Client: Which surface of the target does this nanobody cover?

Consultant: A helical face of a DUF357 domain-containing protein from a Micrarchaeota archaeon, where greasy and aromatic side chains lie among charged ones. All the structures and outcomes here are computed, not measured.

Client: These are the sequences, each numbered straight through, with no antibody numbering scheme.

Target: MQKSRAEKSLKKLYSRIDDSKSLGHHSRYPDVFNLAMQYAGDAAYYFKKEDYFSSFGCSDYAYGLLDALLILEGKKGDFPE

Starting nanobody: QVQLQESGGGLVQSGGSLRLSCAASRNIIKGLTLGWYRQAPGNQRELVASIDRDGITNYVDSVKGRFTISRDIAENTVYLQMNSLNPEDTAVYYCKGSFEVRDWSNDYWGKGTQVTVSS

Co-folded model of the target and the binder:
Amino acid sequence: MQKSRAEKSLKKLYSRIDDSKSLGHHSRYPDVFNLAMQYAGDAAYYFKKEDYFSSFGCSDYAYGLLDALLILEGKKGDFPE
Amino acid sequence: QVQLQESGGGLVQSGGSLRLSCAASRNIIKGLTLGWYRQAPGNQRELVASIDRDGITNYVDSVKGRFTISRDIAENTVYLQMNSLNPEDTAVYYCKGSFEVRDWSNDYWGKGTQVTVSS
Repeated sequence: MQKSRAEKSLKKLYSRIDDSKSLGHHSRYPDVFNLAMQYAGDAAYYFKKEDYFSSFGCSDYAYGLLDALLILEGKKGDFPE
Repeated sequence: QVQLQESGGGLVQSGGSLRLSCAASRNIIKGLTLGWYRQAPGNQRELVASIDRDGITNYVDSVKGRFTISRDIAENTVYLQMNSLNPEDTAVYYCKGSFEVRDWSNDYWGKGTQVTVSS
């Protein structure tokens, strides 16, 4: 159960990373984007260590950071879940 | 933003020791693969030692047994202890932090610190 939620959260995060990169957020908002990528790295690390609770928390936070960039640019509706 | 700053370089006699330090501006080194690189004049920058986030170390053959990489996560610092120095170790030493997520990677480099080993 915890593994399945963590895995789903990681997949969603990876998709949102692709969305954010396609919009150039890594260049326009480097501090926020790099912070999200650091949490994405932690999420992958904790998932590999089978700490699914920590993995889920990290990936969900990183997703929220990137989602905020979409909101700031008025793009939220262009990139469904 | 992560900034890395080296210290501890200088002039030392052959056979001597130096300890290099690299401090990060943010408390994140536990999430990074950390490394020391060096560049002598006219040469490419080369890896000297690395430590991954699990604490697994690697060394180039020319420094094995003489150099030790370590880190202090609480102080947000990585170290290179250099013993039995010889003139071939003369170079600018750079600290590097890196991470990868899927196919994305990012590197952080320090500005370098000069190490000069006199005969």

The first variant combines F99K, V101I and N106R in CDR3. What do the original residues touch?

Consultant: Phe99 lies against the target's Met37 and Gln38, Val101 against Met37, Ala40 and Gly41, and Asn106 grazes Asn34. The variant ranks worse than the start, with no reliable placement on the target. Added charge or bulk may suit this uncharged patch poorly, but no one swap can be blamed.

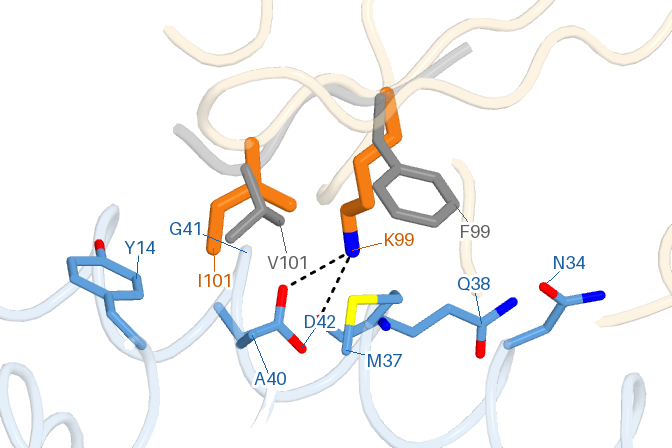
V101I and F99K near the target's Met37, Gln38 and Ala40, with old side chains gray, new ones orange and target residues blue. These views use one predicted model apiece and draw its polar contacts as dashes; some don't hold up in repeat predictions, and the text doesn't count them.

Client: What about R53E, D54S and F99D?

Consultant: In CDR2, Arg53 forms a salt bridge with the target's Asp42, and Asp54 with Lys49. Both lean on Tyr45, which Asp54 also hydrogen-bonds. Phe99 covers Met37 and Gln38. This ranks far worse, and its position is uncertain. Glu53 would face another acid, one plausible cause among several.

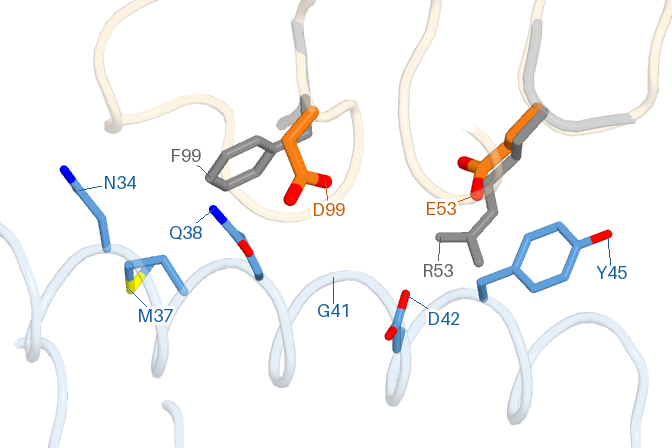
R53E and F99D, laid onto the earlier pose, near the target's Met37, Asp42 and Tyr45.

Client: And N27L, in CDR1?

Consultant: Asn27 has no steady contact with the target. The swap ranks better and gives us the current lead. Leu27 only brushes the target's Gln38, but the binder's Arg26 gains a salt bridge to Asp31, while Ile28 meets Leu35 and hydrogen-bonds to Gln38 through its backbone. The binder's Tyr108 loses its bond to Gln38. The benefit probably comes from the loop settling differently.

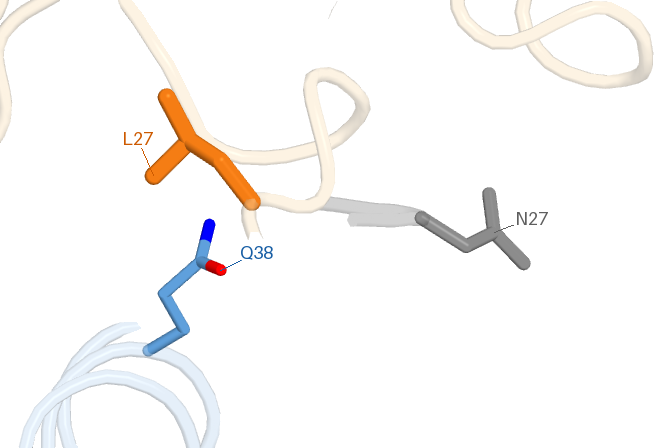
N27L beside the target's Gln38, with the old binder laid onto the new pose.

Client: Suppose we add I28S, R53Y and N106D.

Consultant: Ile28 has those contacts with the target's Leu35 and Gln38, Arg53 holds Asp42 and Tyr45, and Asn106 skims Asn34. The result ranks far worse than the current lead, without a dependable pose. Tyrosine cannot replace the salt bridge, though its share of the damage is unknown.

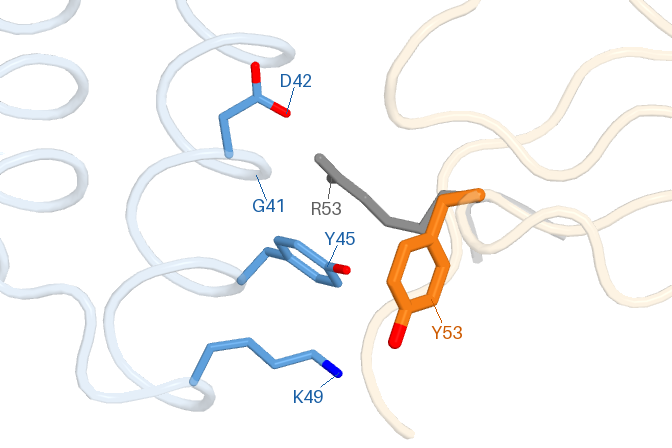
R53Y, laid onto the earlier pose, near the target's Asp42 and Tyr45.

Client: How does G31N do alone?

Consultant: The binder's Gly31, in CDR1, just reaches the target's Asp42. Asparagine ranks far worse, and no convincing complex emerges. So light a contact explains little. Perhaps space is tight, or the loop needs a backbone shape that glycine adopts most easily.

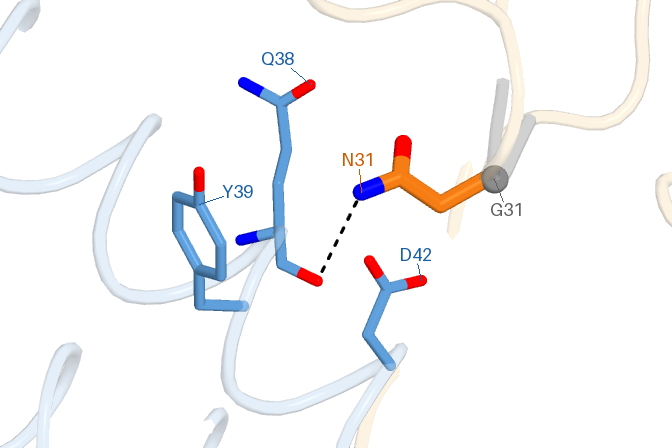
G31N near the target's Gln38, Tyr39 and Asp42.

Client: Next come K30L, F99Y and V101A.

Consultant: Lys30 in CDR1 grazes the target's Tyr46, while Phe99 and Val101 share the patch around Met37. Together the swaps rank far worse, leaving the placement in doubt. Alanine would cover less of that patch and tyrosine adds a hydroxyl to accommodate, but the three effects cannot be separated.

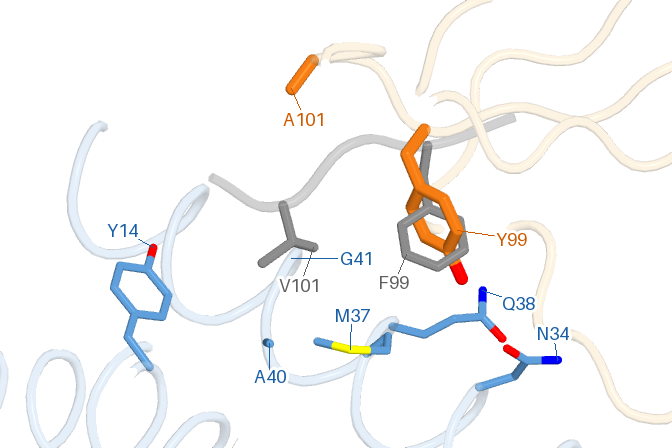
F99Y and V101A, laid onto the earlier pose, around the target's Met37, Gln38 and Ala40.

Client: What happens with G31P?

Consultant: Again the swap replaces the glycine at the edge of the target's Asp42. It ranks far worse, with no trustworthy pose. Proline both takes up room and restricts the backbone, so either explanation remains possible.

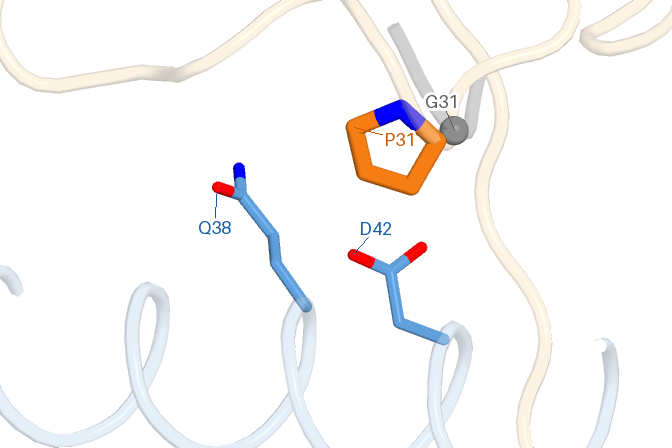
G31P beside the target's Gln38 and Asp42.

Client: And D54A?

Consultant: In the current lead, Asp54 rests against the target's Tyr45 and hydrogen-bonds to it. This variant ranks worse. Ala54 makes no lasting contact, and the binder's Ile28 also slips off the target's Leu35. A methyl group cannot accept a hydrogen bond, so the aspartate likely helps position the binder.

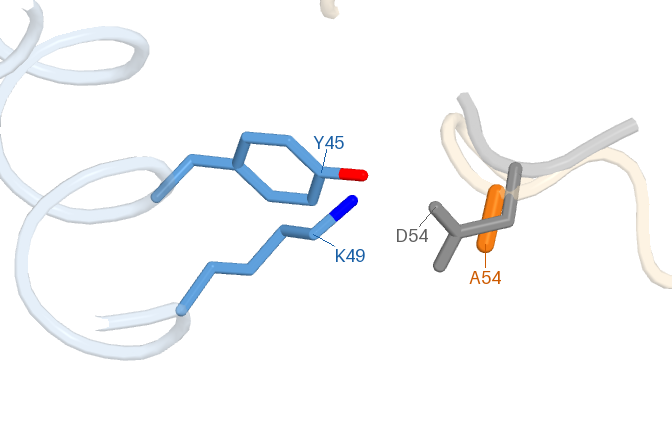
D54A near the target's Tyr45 and Lys49.

Client: Back in CDR3, what about R102V?

Consultant: Arg102 lies along the target's Tyr14, hydrogen-bonds to its backbone and pairs with Asp18. With valine the design ranks far worse and cannot be placed with confidence. A short, uncharged side chain presumably lacks the reach and chemistry for those interactions.

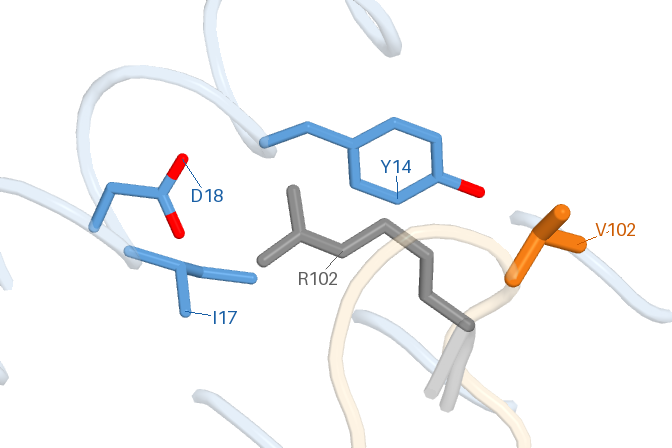
R102V near the target's Tyr14, Ile17 and Asp18.

Client: How about G31I?

Consultant: Gly31 has only that faint contact with the target's Asp42. Isoleucine ranks far worse, again with an unreliable pose. Polar, cyclic and greasy replacements all fare badly, which suggests that having no side chain is what matters.

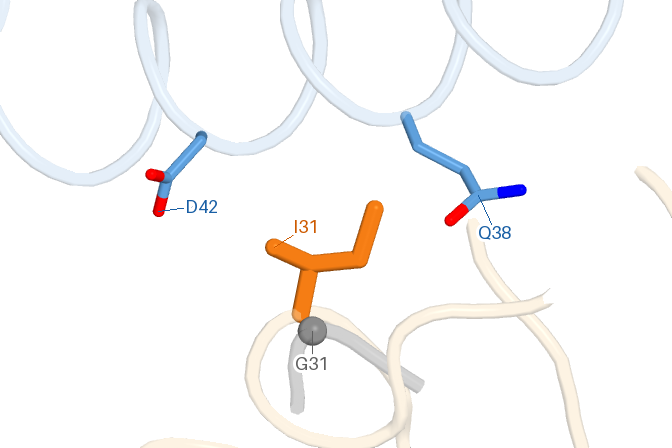
G31I beside the target's Gln38 and Asp42.

Client: What does F99N do by itself?

Consultant: It removes the ring lying on the target's Met37 and Gln38. The variant ranks about the same, so the current lead keeps Phe99. Asn99 hydrogen-bonds to the backbone of Met37. The binder's Val101 and Trp104 gain contact with the target's Tyr14, and Trp104 trades Phe33 for Ile17, while Arg102 loses its bond to Tyr14's backbone. Gains and losses seem to cancel, so a ring is apparently optional here.

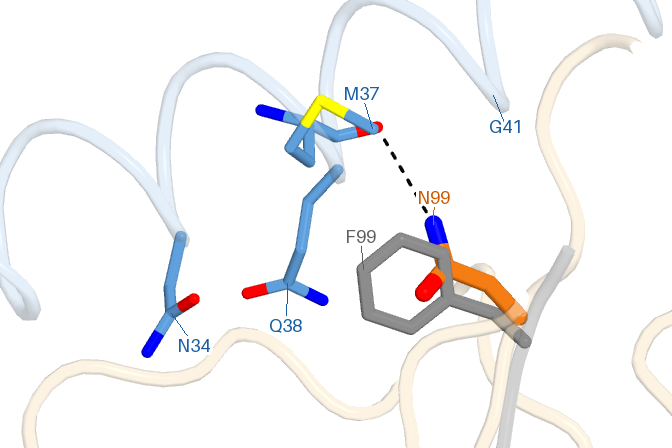
F99N near the target's Met37, Gln38 and Gly41.

Client: Now take R26L, I28S and N106F together.

Consultant: Arg26 lies against the target's Asp31 in a salt bridge. Ile28 touches Leu35 and bonds to Gln38 through its backbone, and Asn106 brushes Asn34. This combination ranks far better and becomes the current lead, with all three swaps carried forward.

Leu26 still touches the target's Asp31, which gains a hydrogen bond from the backbone of the binder's Gln1. Ser28 keeps the backbone bond to Gln38, and Leu27 now covers Leu35 and Gln38. Phe106 settles on Met37, while Trp104 leaves Met37 and Phe33, and Arg102 loses its bond to Tyr14's backbone. Better hydrophobic cover of the target's Leu35 and Met37 may explain the gain, but no single swap earns the credit.

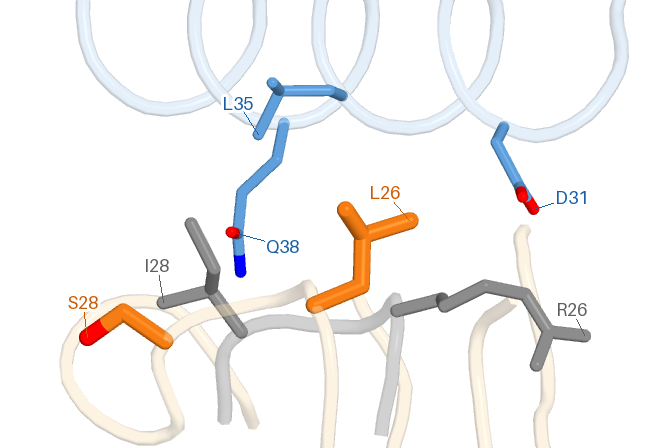
I28S and R26L near the target's Asp31, Leu35 and Gln38.

Client: From there, what about R53I?

Consultant: Arg53 still pairs with the target's Asp42 and leans on Tyr45. The swap ranks far worse, and the pose becomes uncertain. Isoleucine offers a greasy surface but no charge, so the salt bridge or arginine's long reach is probably important.

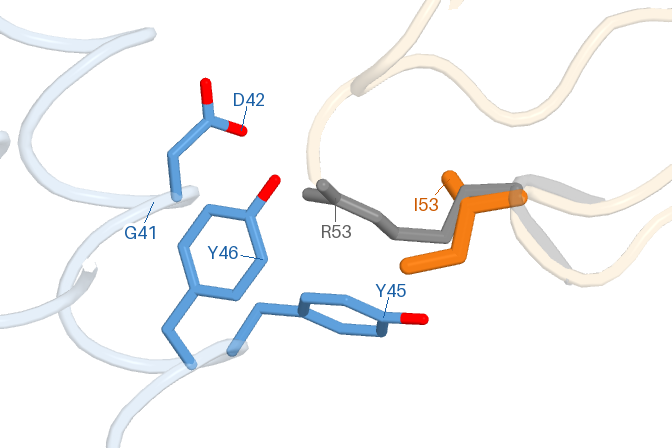
R53I, laid onto the earlier pose, near the target's Asp42, Tyr45 and Tyr46.

Client: And G31T, R53H and R102S?

Consultant: Gly31 now skims the target's Gln38 and Asp42. Arg53 holds Asp42 and Tyr45, and Arg102 holds Asp18 and Tyr14. Far worse is how this set ranks, with no credible placement. It removes both arginines and the glycine, and any of those losses could contribute.

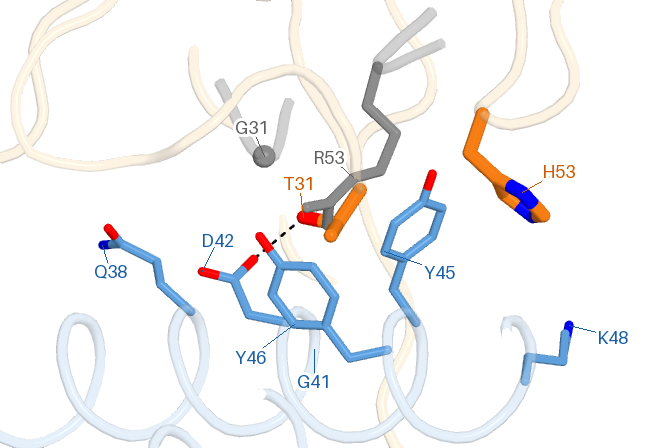
G31T and R53H near the target's Gln38, Asp42 and Tyr45.

Client: What of W104M?

Consultant: In the current lead, Trp104 of CDR3 rests on the target's Ile17 and Lys21. Methionine ranks better, and this variant takes over as the current lead. Met104 keeps only the Lys21 contact, so the contacts do not explain the gain. A slimmer, flexible chain may simply fit more easily.

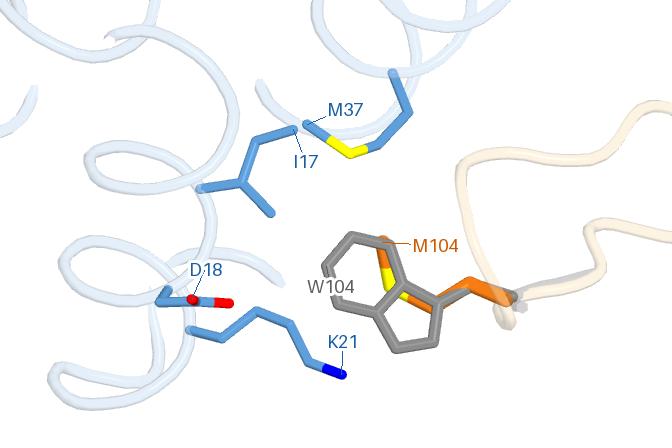
W104M near the target's Ile17, Lys21 and Met37.

Client: How does R102S fare alone?

Consultant: Arg102 lies on the target's Tyr14 and pairs with Asp18. The variant ranks worse. Ser102 hardly reaches Tyr14 and the salt bridge is gone, although the binder's Val101 gains contact with the target's Gly41. As with valine, losing length and charge is the likely cost. The drop is smaller, but the surrounding design differs too.

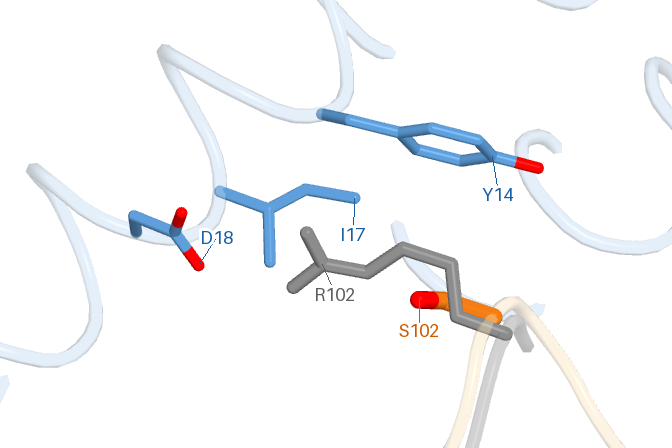
R102S near the target's Tyr14, Ile17 and Asp18.

Client: What about G31L, F99N and M104F?

Consultant: Gly31 grazes the target's Gln38 and Asp42, Phe99 covers Met37 and Gln38, and Met104 touches Lys21. This ranks far worse. Leu31 presses against the target's Asp42, Tyr45 and Tyr46, while Asn99 and Phe104 make only glancing contacts. The binder's Tyr108 gains the target's Asn34, but Leu27 loses Leu35 and Arg53 loses its salt bridge. Leucine may be crowding out that bridge, though the other swaps could contribute.

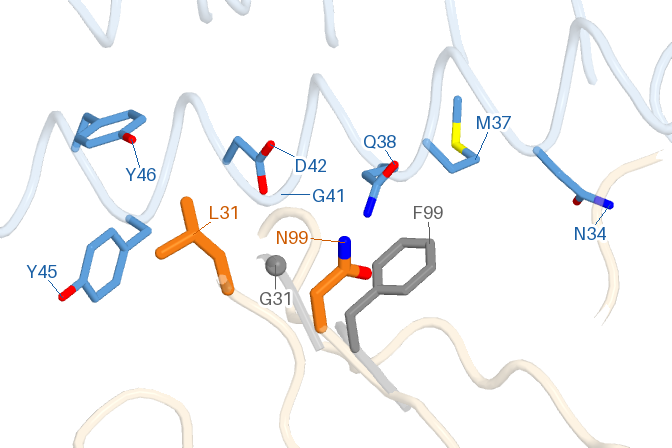
F99N and G31L near the target's Met37, Asp42, Tyr45 and Tyr46.

Client: Which design comes out best overall?

Consultant: The one carrying R26L, N27L, I28S, W104M and N106F. It ranks far better than the start, and its predicted interface is confident.

Final nanobody: QVQLQESGGGLVQSGGSLRLSCAASLLSIKGLTLGWYRQAPGNQRELVASIDRDGITNYVDSVKGRFTISRDIAENTVYLQMNSLNPEDTAVYYCKGSFEVRDMSFDYWGKGTQVTVSS

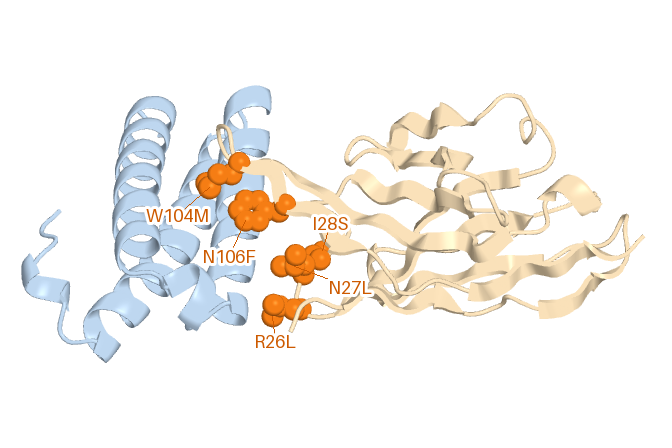
The final complex, with the target pale blue, the binder pale orange and side chains that differ from the start as orange spheres.

Client: So what does this target want from a binder?

Consultant: The predictions favor a hydrophobic center flanked by charge pairs. Binder arginines at 53 and 102 meet the target's Asp42 and Asp18 while lying along Tyr45 and Tyr14. The binder's Asp54 hydrogen-bonds to Tyr45 and pairs with Lys49.

In the center, the binder's Phe99, Val101 and Phe106 cover the target's Met37, although asparagine at 99 is tolerated as a lone swap. Leu27 covers the target's Leu35 and Gln38, and position 28 bonds to Gln38 through its backbone, so serine suffices there. At 104, methionine is preferred to tryptophan beside the target's Lys21.

Avoid any side chain at binder position 31, short or uncharged replacements for either arginine, and removing the hydrogen-bond acceptor at 54. Charge at 99 also looks unpromising, though that evidence comes only from combined swaps.